# Substitutions in a nanobody against a putative quinol monooxygenase from Burkholderia vietnamiensis

Target sequence: MSKQYVVATITADPRHVAAVEDALLSAVPAVRNEDGCEQYELHRHRDASHRFTMIERWRDEHALRAWRSAGIPDASACARR

Starting nanobody (the binder), numbered sequentially along the chain: QVQLVESGGGLVQAGGSLRLSCAASGRGFIIIEMGWFRQAPGKERESVAAIRSVGGITHYADSVKGRFTISRDNSKNTVYLQMNSLKPEDTAVYYCAAHVIEFTDDYGEREYWGQGTQVTVSS

Predicted starting complex, target first:
Amino acid sequence: MSKQYVVATITADPRHVAAVEDALLSAVPAVRNEDGCEQYELHRHRDASHRFTMIERWRDEHALRAWRSAGIPDASACARR
Amino acid sequence: QVQLVESGGGLVQAGGSLRLSCAASGRGFIIIEMGWFRQAPGKERESVAAIRSVGGITHYADSVKGRFTISRDNSKNTVYLQMNSLKPEDTAVYYCAAHVIEFTDDYGEREYWGQGTQVTVSS
């Protein structure tokens, strides 16, 4: 089983960047508690305030795939409930 | 993908009340905002109410302020629209909408819509 590294860029609609950022930040603790999540960090781009990068590391492909297919971490997770 | 299922529509007398529900289900998304739109025959779809997932900030169309209340269930991806003091001009198909971030392969914003639920207010 090999570790899975993900670098995902999110470009928010400029009209509601704050709402996008808030939603992403609120999900971070819940995702960090997912089985196999080793790293989940939100980074804002210095030169483009509407762009974000999520840096992720997962124990293996199964963990990453389970996370991406689990549906609603907020519905099953604790922080937003 | 996200699925939105509305319920709670129907026929009601003017001055009455209805409560609409919308449950979001599916995989690989974070909700930014959920809300309700409506469309009466021969008219354009209009925003009715919305609520953000973080902070619970709400927005209402002027025509429904004081009569309609949007809320979220903190334990679910479910929103409600409590509609009080209903008027015949509130008659429309009501649509649930969700503004989300999908994170299957690449993160991206998307909007999803329910099938709609009919609300009919008789005089």

All structures and binding effects described here were predicted by computation, not measured.

## Trial 1: Gly28→Ile

Gly28, in the binder's CDR1, grazed target Arg68 and Gly71. Its replacement by isoleucine was predicted to be harmful, and the starting design remained the incumbent. Ile28 packed against Arg68, but binder Arg27 lost contact with target Ser69. The loop may have needed glycine's flexibility.

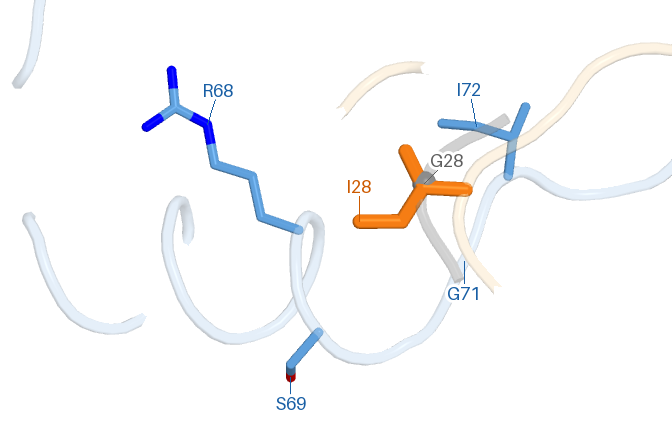
Gly28→Ile beside target Arg68, Ser69, Gly71 and Ile72, with the old side chain gray, the new one orange and target residues blue. The close-ups each come from a single predicted structure, whose polar contacts are dashed; the discussion ignores those that don't recur across predictions.

## Trial 2: Ile32→Leu

Ile32 of CDR1 rested against target Ala19. The leucine variant was predicted to bind more weakly and was discarded. Leu32 touched target Val20 instead. Because the two side chains are similar in size and hydrophobicity, this helix surface was probably sensitive to shape.

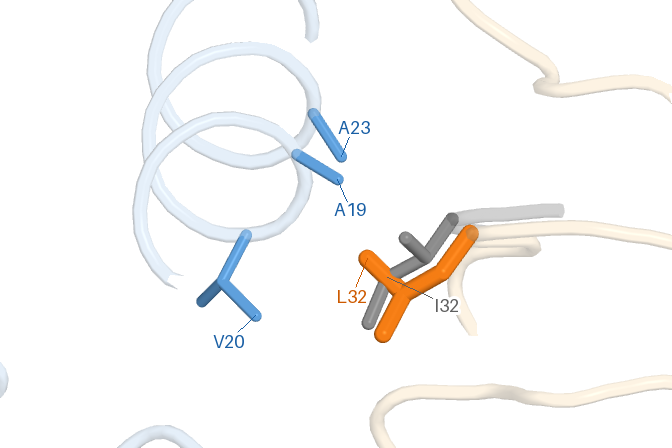
Ile32→Leu with target Ala19, Val20 and Ala23.

## Trial 3: Gly108→Ser

Gly108, in CDR3, had no lasting contact with the target. Serine was predicted to be helpful, and this variant became the incumbent. Ser108 made no lasting contact either, so any benefit was presumably indirect, perhaps through restraining the loop.

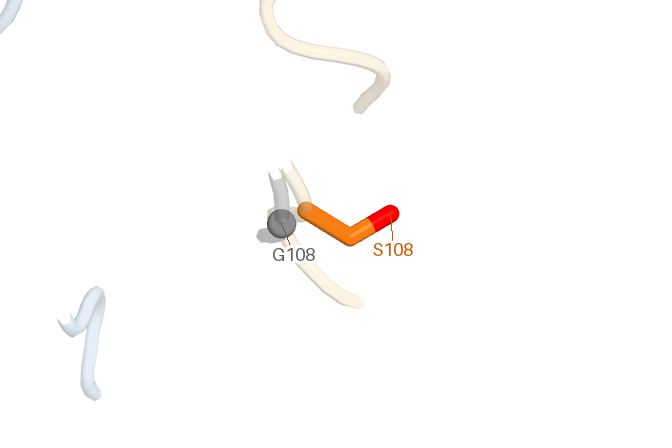
Gly108→Ser, with no target residue near enough to be drawn.

## Trial 4: Ile32→Leu/Ser53→Gly/Tyr107→Val

In the incumbent, Ile32 packed against target Ala19 and Val20, and Ser53 of CDR2 brushed Ala23. Tyr107 of CDR3 lay against target strand residues Ala8, Ile10 and Met54 and hydrogen-bonded to Tyr40 and Glu56. The combination was predicted to be very harmful and was rejected.

Leu32 kept only Val20, Gly53 lost contact, and Val107 reached only Ile10. The binder shifted, gaining contacts that included a salt bridge from its Arg27 to target Glu34. Losing the tyrosine's ring and hydroxyl was a plausible cause, but the effects could not be separated, and Leu32 had already been unfavorable alone.

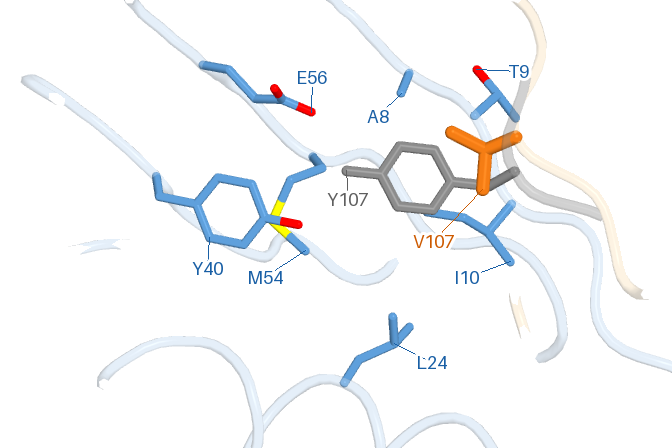
Tyr107→Val among target Ala8, Ile10, Tyr40, Met54 and Glu56.

## Trial 5: Ile30→Gly/Val54→Thr/Glu111→Asp

Ile30 of CDR1 packed against target Ala23 and Ala27, Val54 of CDR2 met Asp22, and Glu111 of CDR3 had no persistent contact. With all three replaced, the nanobody was predicted to bind more tightly and became the incumbent.

Gly30 only skimmed Ala23, Thr54 touched both Ala19 and Asp22, and Asp111 stayed clear of the target. The binder settled into a new position, with its Gln1 against target Pro73, Arg27 in a salt bridge with Glu34, and Ile32 against His16. It lost packing between its Ile32 and target Ala19, His99 and His16, and Phe103 and Trp67. The repositioning may have produced the gain, which could not be assigned to one substitution.

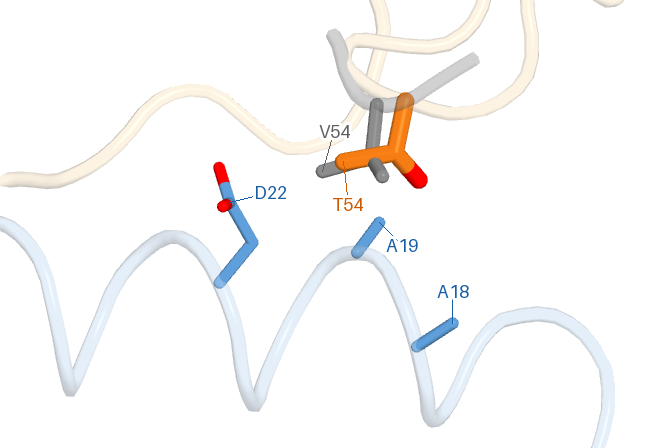
Val54→Thr beside target Ala18, Ala19 and Asp22, with the old binder superimposed on the new pose.

## Trial 6: Glu109→Tyr

Glu109 of CDR3 hydrogen-bonded to target His16 and the backbone of Asp13, close to that aspartate's negative charge. Tyrosine was predicted to be helpful and was carried forward. Tyr109 hydrogen-bonded to the backbone of target Thr11 and packed against Thr11 and Val20, while binder Ile32 regained Ala19. The substitution probably relieved charge repulsion while adding nonpolar contact.

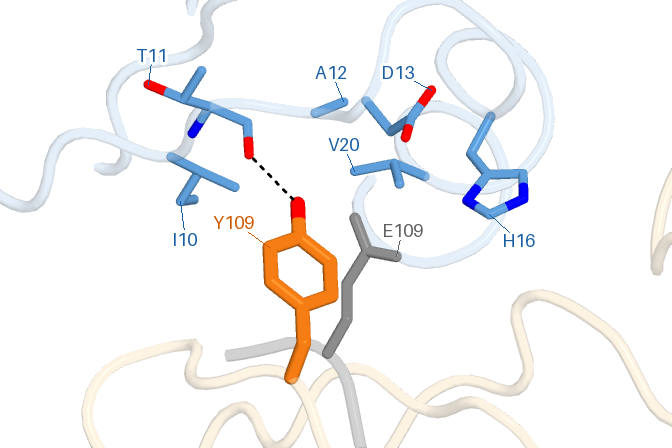
Glu109→Tyr with target Thr11, Asp13, His16 and Val20.

## Trial 7: Gly30→Trp

Binder Gly30 lay at the edge of contact with target Ala23. Introducing tryptophan gave a design predicted to bind much more weakly, and glycine was retained. Trp30 packed against target Ala23 and Ser26, but binder Arg52 lost Ala19. The large ring may have disturbed how the neighboring loops sat on the helix.

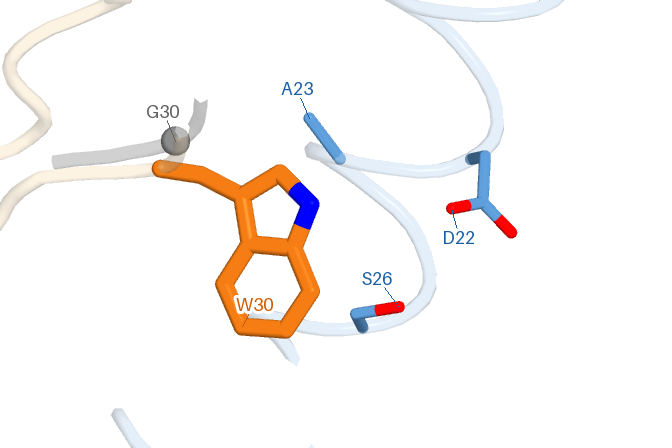
Gly30→Trp beside target Asp22, Ala23 and Ser26.

## Trial 8: Arg52→Val

Arg52 of CDR2 hydrogen-bonded to the backbone of target Arg15 and leaned on His16 and Ala19. Valine was predicted to be harmless but no improvement, so the incumbent stood. Val52 made only glancing contact with His16, which gained a hydrogen bond from binder Glu33. Either that bond compensated or the arginine had contributed little.

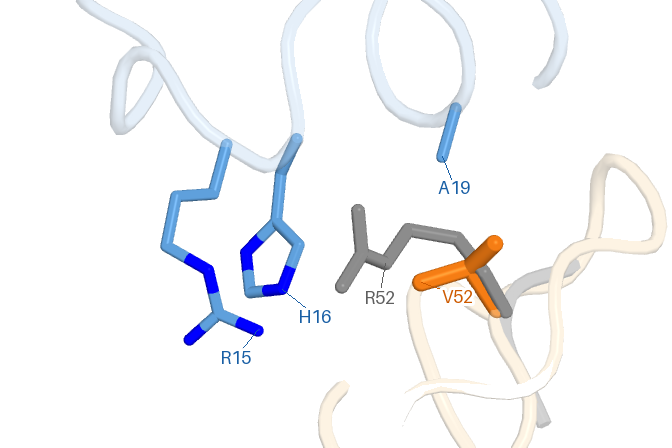
Arg52→Val with target Arg15, His16 and Ala19.

## Trial 9: Tyr109→Pro

Binder Tyr109 packed against target Thr11 and Val20 and hydrogen-bonded to the Thr11 backbone. Predicted binding was weaker with proline, which was not adopted. Pro109 made no stable contact, suggesting that the position needed a side chain with greater reach. Proline may also have distorted the loop.

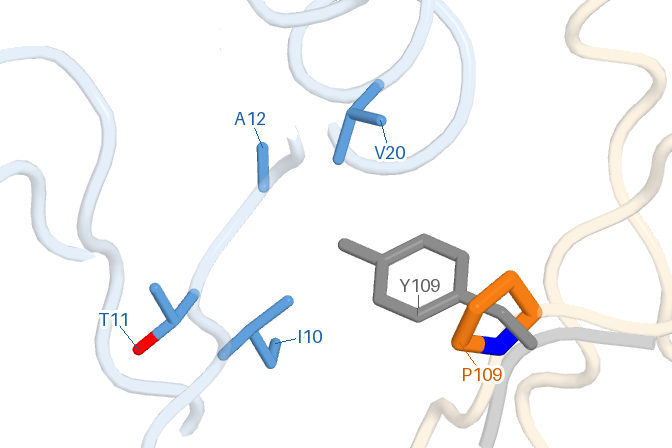
Tyr109→Pro with target Ile10, Thr11, Ala12 and Val20.

## Trial 10: His99→Tyr

His99 of CDR3 was in marginal contact with target His16. The tyrosine variant was predicted to bind about as tightly as the incumbent and did not replace it. Tyr99 packed more fully against His16, but this contact apparently added little.

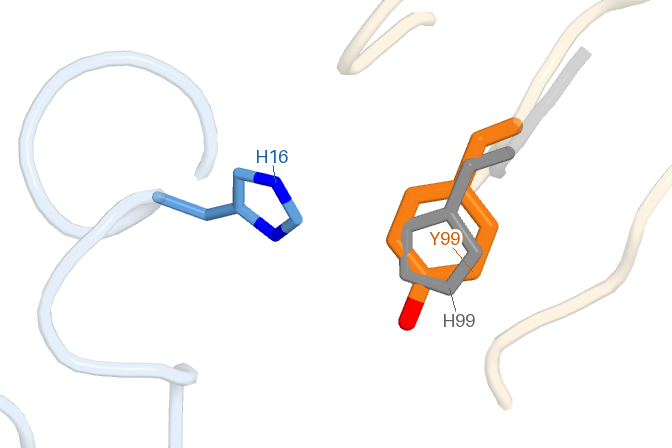
His99→Tyr beside target His16.

## Trial 11: Arg52→Gly

This trial removed the side chain of binder Arg52, which contacted target Arg15, His16 and Ala19. The substitution was predicted to be harmless, though without benefit, and arginine stayed. Gly52 lost contact with the target, while binder Thr54 gained a hydrogen bond to the Ala19 backbone. Together with the valine result, this suggested that the arginine was dispensable.

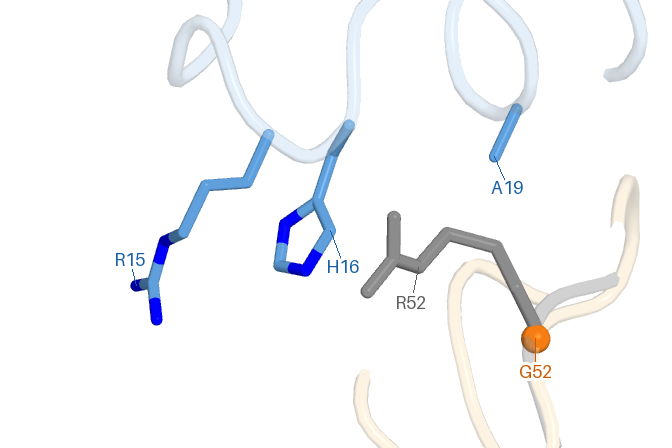
Arg52→Gly with target Arg15, His16 and Ala19.

## Trial 12: Tyr107→Met

Binder Tyr107 nestled among target Ala8, Ile10, Leu24 and Met54, hydrogen-bonding to Tyr40 and Glu56. Methionine was predicted to be very harmful and was rejected. Met107 kept all four packing partners and added target Thr9 and Thr53, but it formed neither hydrogen bond, and binder Tyr109 lost its bond to Thr11. Hydrophobic filling alone seemed insufficient in a pocket whose polar groups suited a hydroxyl.

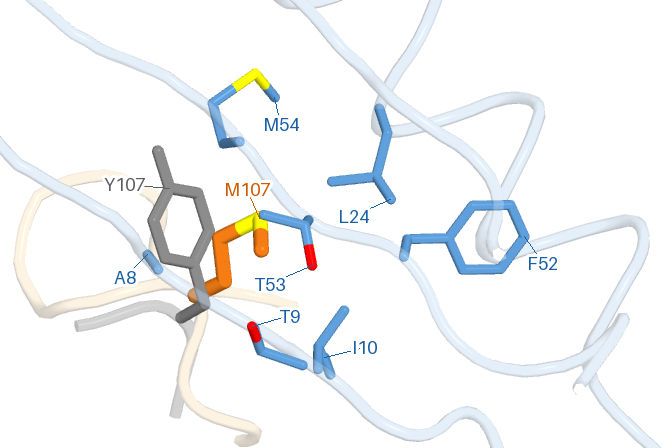
Tyr107→Met among target Ala8, Thr9, Ile10, Leu24, Thr53 and Met54.

## Trial 13: Gly30→Ala/Ile32→Pro/Ser53→Gln

Binder Gly30 and Ser53 lightly touched target Ala23 and Ala19, respectively, while Ile32 packed against His16, Ala19 and Val20. The triple variant was predicted to bind far more weakly and was dropped.

All three new residues packed against target Ala23. Gln53 also hydrogen-bonded to Ser26, and Pro32 kept Ala19 and Val20 but lost His16. Binder Phe103 exchanged Ala23 for Trp67, and Arg52 lost Arg15 and His16. Crowding around Ala23 or a proline-induced change in CDR1 could have been responsible, but no substitution was isolated.

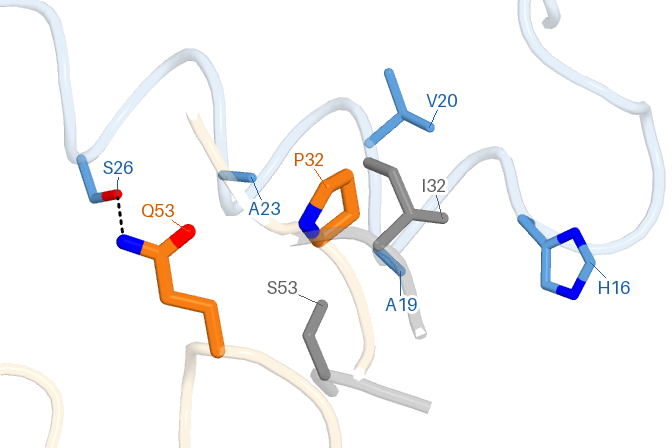
Ile32→Pro and Ser53→Gln with target His16, Ala19, Val20, Ala23 and Ser26.

## Trial 14: Ile32→Glu

Binder Ile32 covered target His16, Ala19 and Val20. Glutamate was predicted to be strongly harmful, leaving the incumbent in place. Glu32 hydrogen-bonded to His16 and still touched Ala19 and Val20. Although binder Ser53 and Ile101 gained contacts, Phe103, Tyr107 and Tyr109 lost packing against target Ala23, Leu24 and Val20, respectively. Placing a charge on this largely nonpolar patch was probably costly.

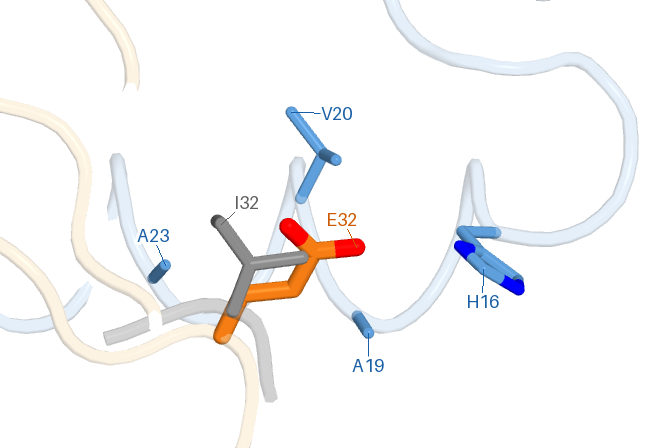
Ile32→Glu with target His16, Ala19, Val20 and Ala23.

## Trial 15: Thr54→Phe

Binder Thr54 sat against target Ala18, Ala19 and Asp22. With phenylalanine, predicted binding was essentially unchanged, and threonine was kept. Phe54 touched the same residues, suggesting that the site had room for a ring but offered it little extra.

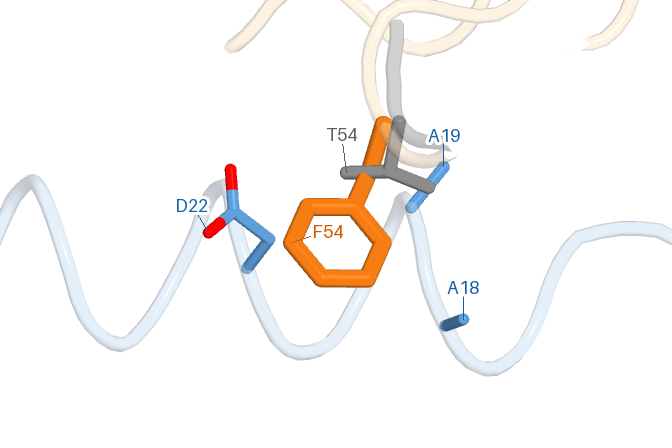
Thr54→Phe beside target Ala18, Ala19 and Asp22.

## Trial 16: Ile32→Arg

Here a positive charge replaced binder Ile32, which faced target His16, Ala19 and Val20. The variant was predicted to bind much more weakly and was set aside. Arg32 kept these partners and added a hydrogen bond to His16, but binder Arg52, Phe103 and Tyr107 lost packing, and Ser53 and Ile101 gained contacts as they had with glutamate. The patch appeared to disfavor either charge and, given the leucine result, to prefer isoleucine's shape.

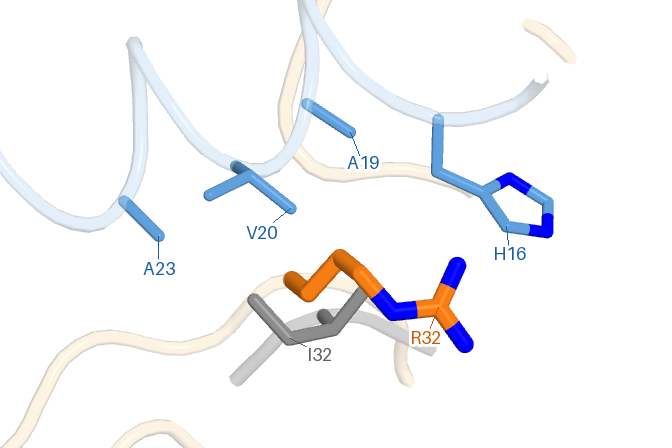
Ile32→Arg with target His16, Ala19, Val20 and Ala23.

## Trial 17: Gly30→Ser/Arg52→Gln/Tyr109→Lys

Binder Gly30 grazed target Ala23, Arg52 contacted Arg15, His16 and Ala19, and Tyr109 engaged Thr11 and Val20. Together the substitutions were predicted to be harmful, and the incumbent was retained.

Ser30 packed against Ala23, which binder Phe103 no longer touched. Gln52 lost Ala19, and Lys109 kept the hydrogen bond to the Thr11 backbone but none of the packing. Since position 52 had tolerated valine and glycine, the other two substitutions were the likelier causes, though neither was tested alone.

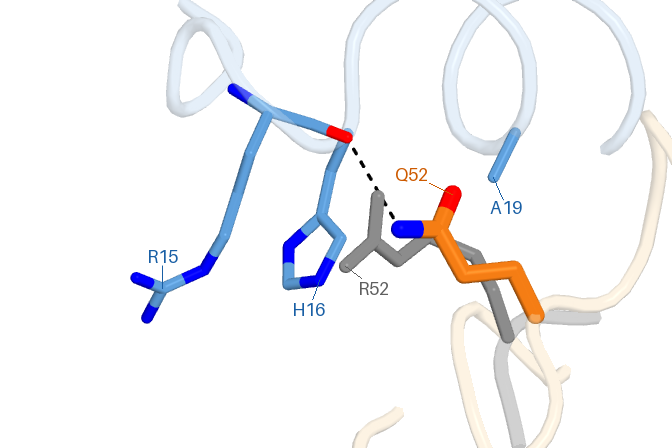
Arg52→Gln with target Arg15, His16 and Ala19.

## The final design

The best design came from trial 6 and carried Ile30→Gly/Val54→Thr/Gly108→Ser/Glu109→Tyr/Glu111→Asp. It was predicted to bind much more tightly than the starting nanobody, with a confidently modelled interface.

Final sequence: QVQLVESGGGLVQAGGSLRLSCAASGRGFGIIEMGWFRQAPGKERESVAAIRSTGGITHYADSVKGRFTISRDNSKNTVYLQMNSLKPEDTAVYYCAAHVIEFTDDYSYRDYWGQGTQVTVSS

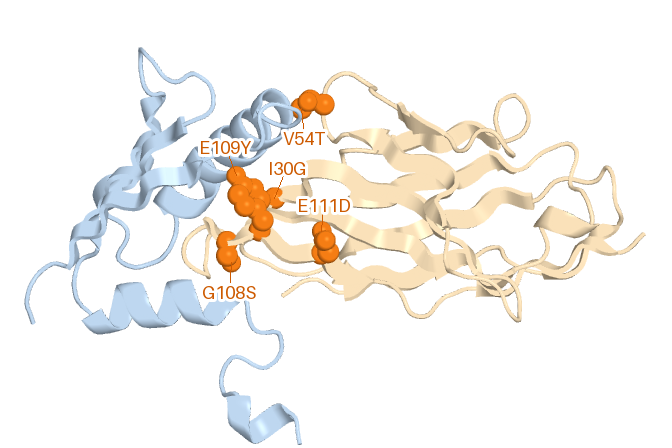
The final complex, with the target pale blue, the binder pale orange and side chains that differ from the start as orange spheres.

## What the predictions favor

The predictions favored three main binder residues. Tyrosine at 107 supplied a ring for the pocket of target Ala8, Ile10, Leu24 and Met54, and a hydroxyl for Tyr40 and Glu56. Isoleucine at 32 fitted target His16, Ala19 and Val20. Tyrosine at 109 combined packing on target Thr11 and Val20 with a hydrogen bond to the Thr11 backbone.

Other modelled contacts were not tested by substitution: binder Phe103 against target Ala23, Leu24 and Ala27, Thr104 against Trp67 and Arg68, the salt bridge from Arg27 to Glu34, and a backbone hydrogen bond from Gln1 to Gly71. Binder positions 52, 54 and 99 tolerated change, and serine was preferred to glycine at 108 despite making no steady contact.

The predictions argued against bulk at binder positions 28 and 30, leucine or a charge at 32, a purely hydrophobic replacement at 107, and proline or an acid near target Asp13 at 109. Overall, they favored close nonpolar fit with matched polar groups, and extra contacts were a poor guide when neighboring residues lost theirs.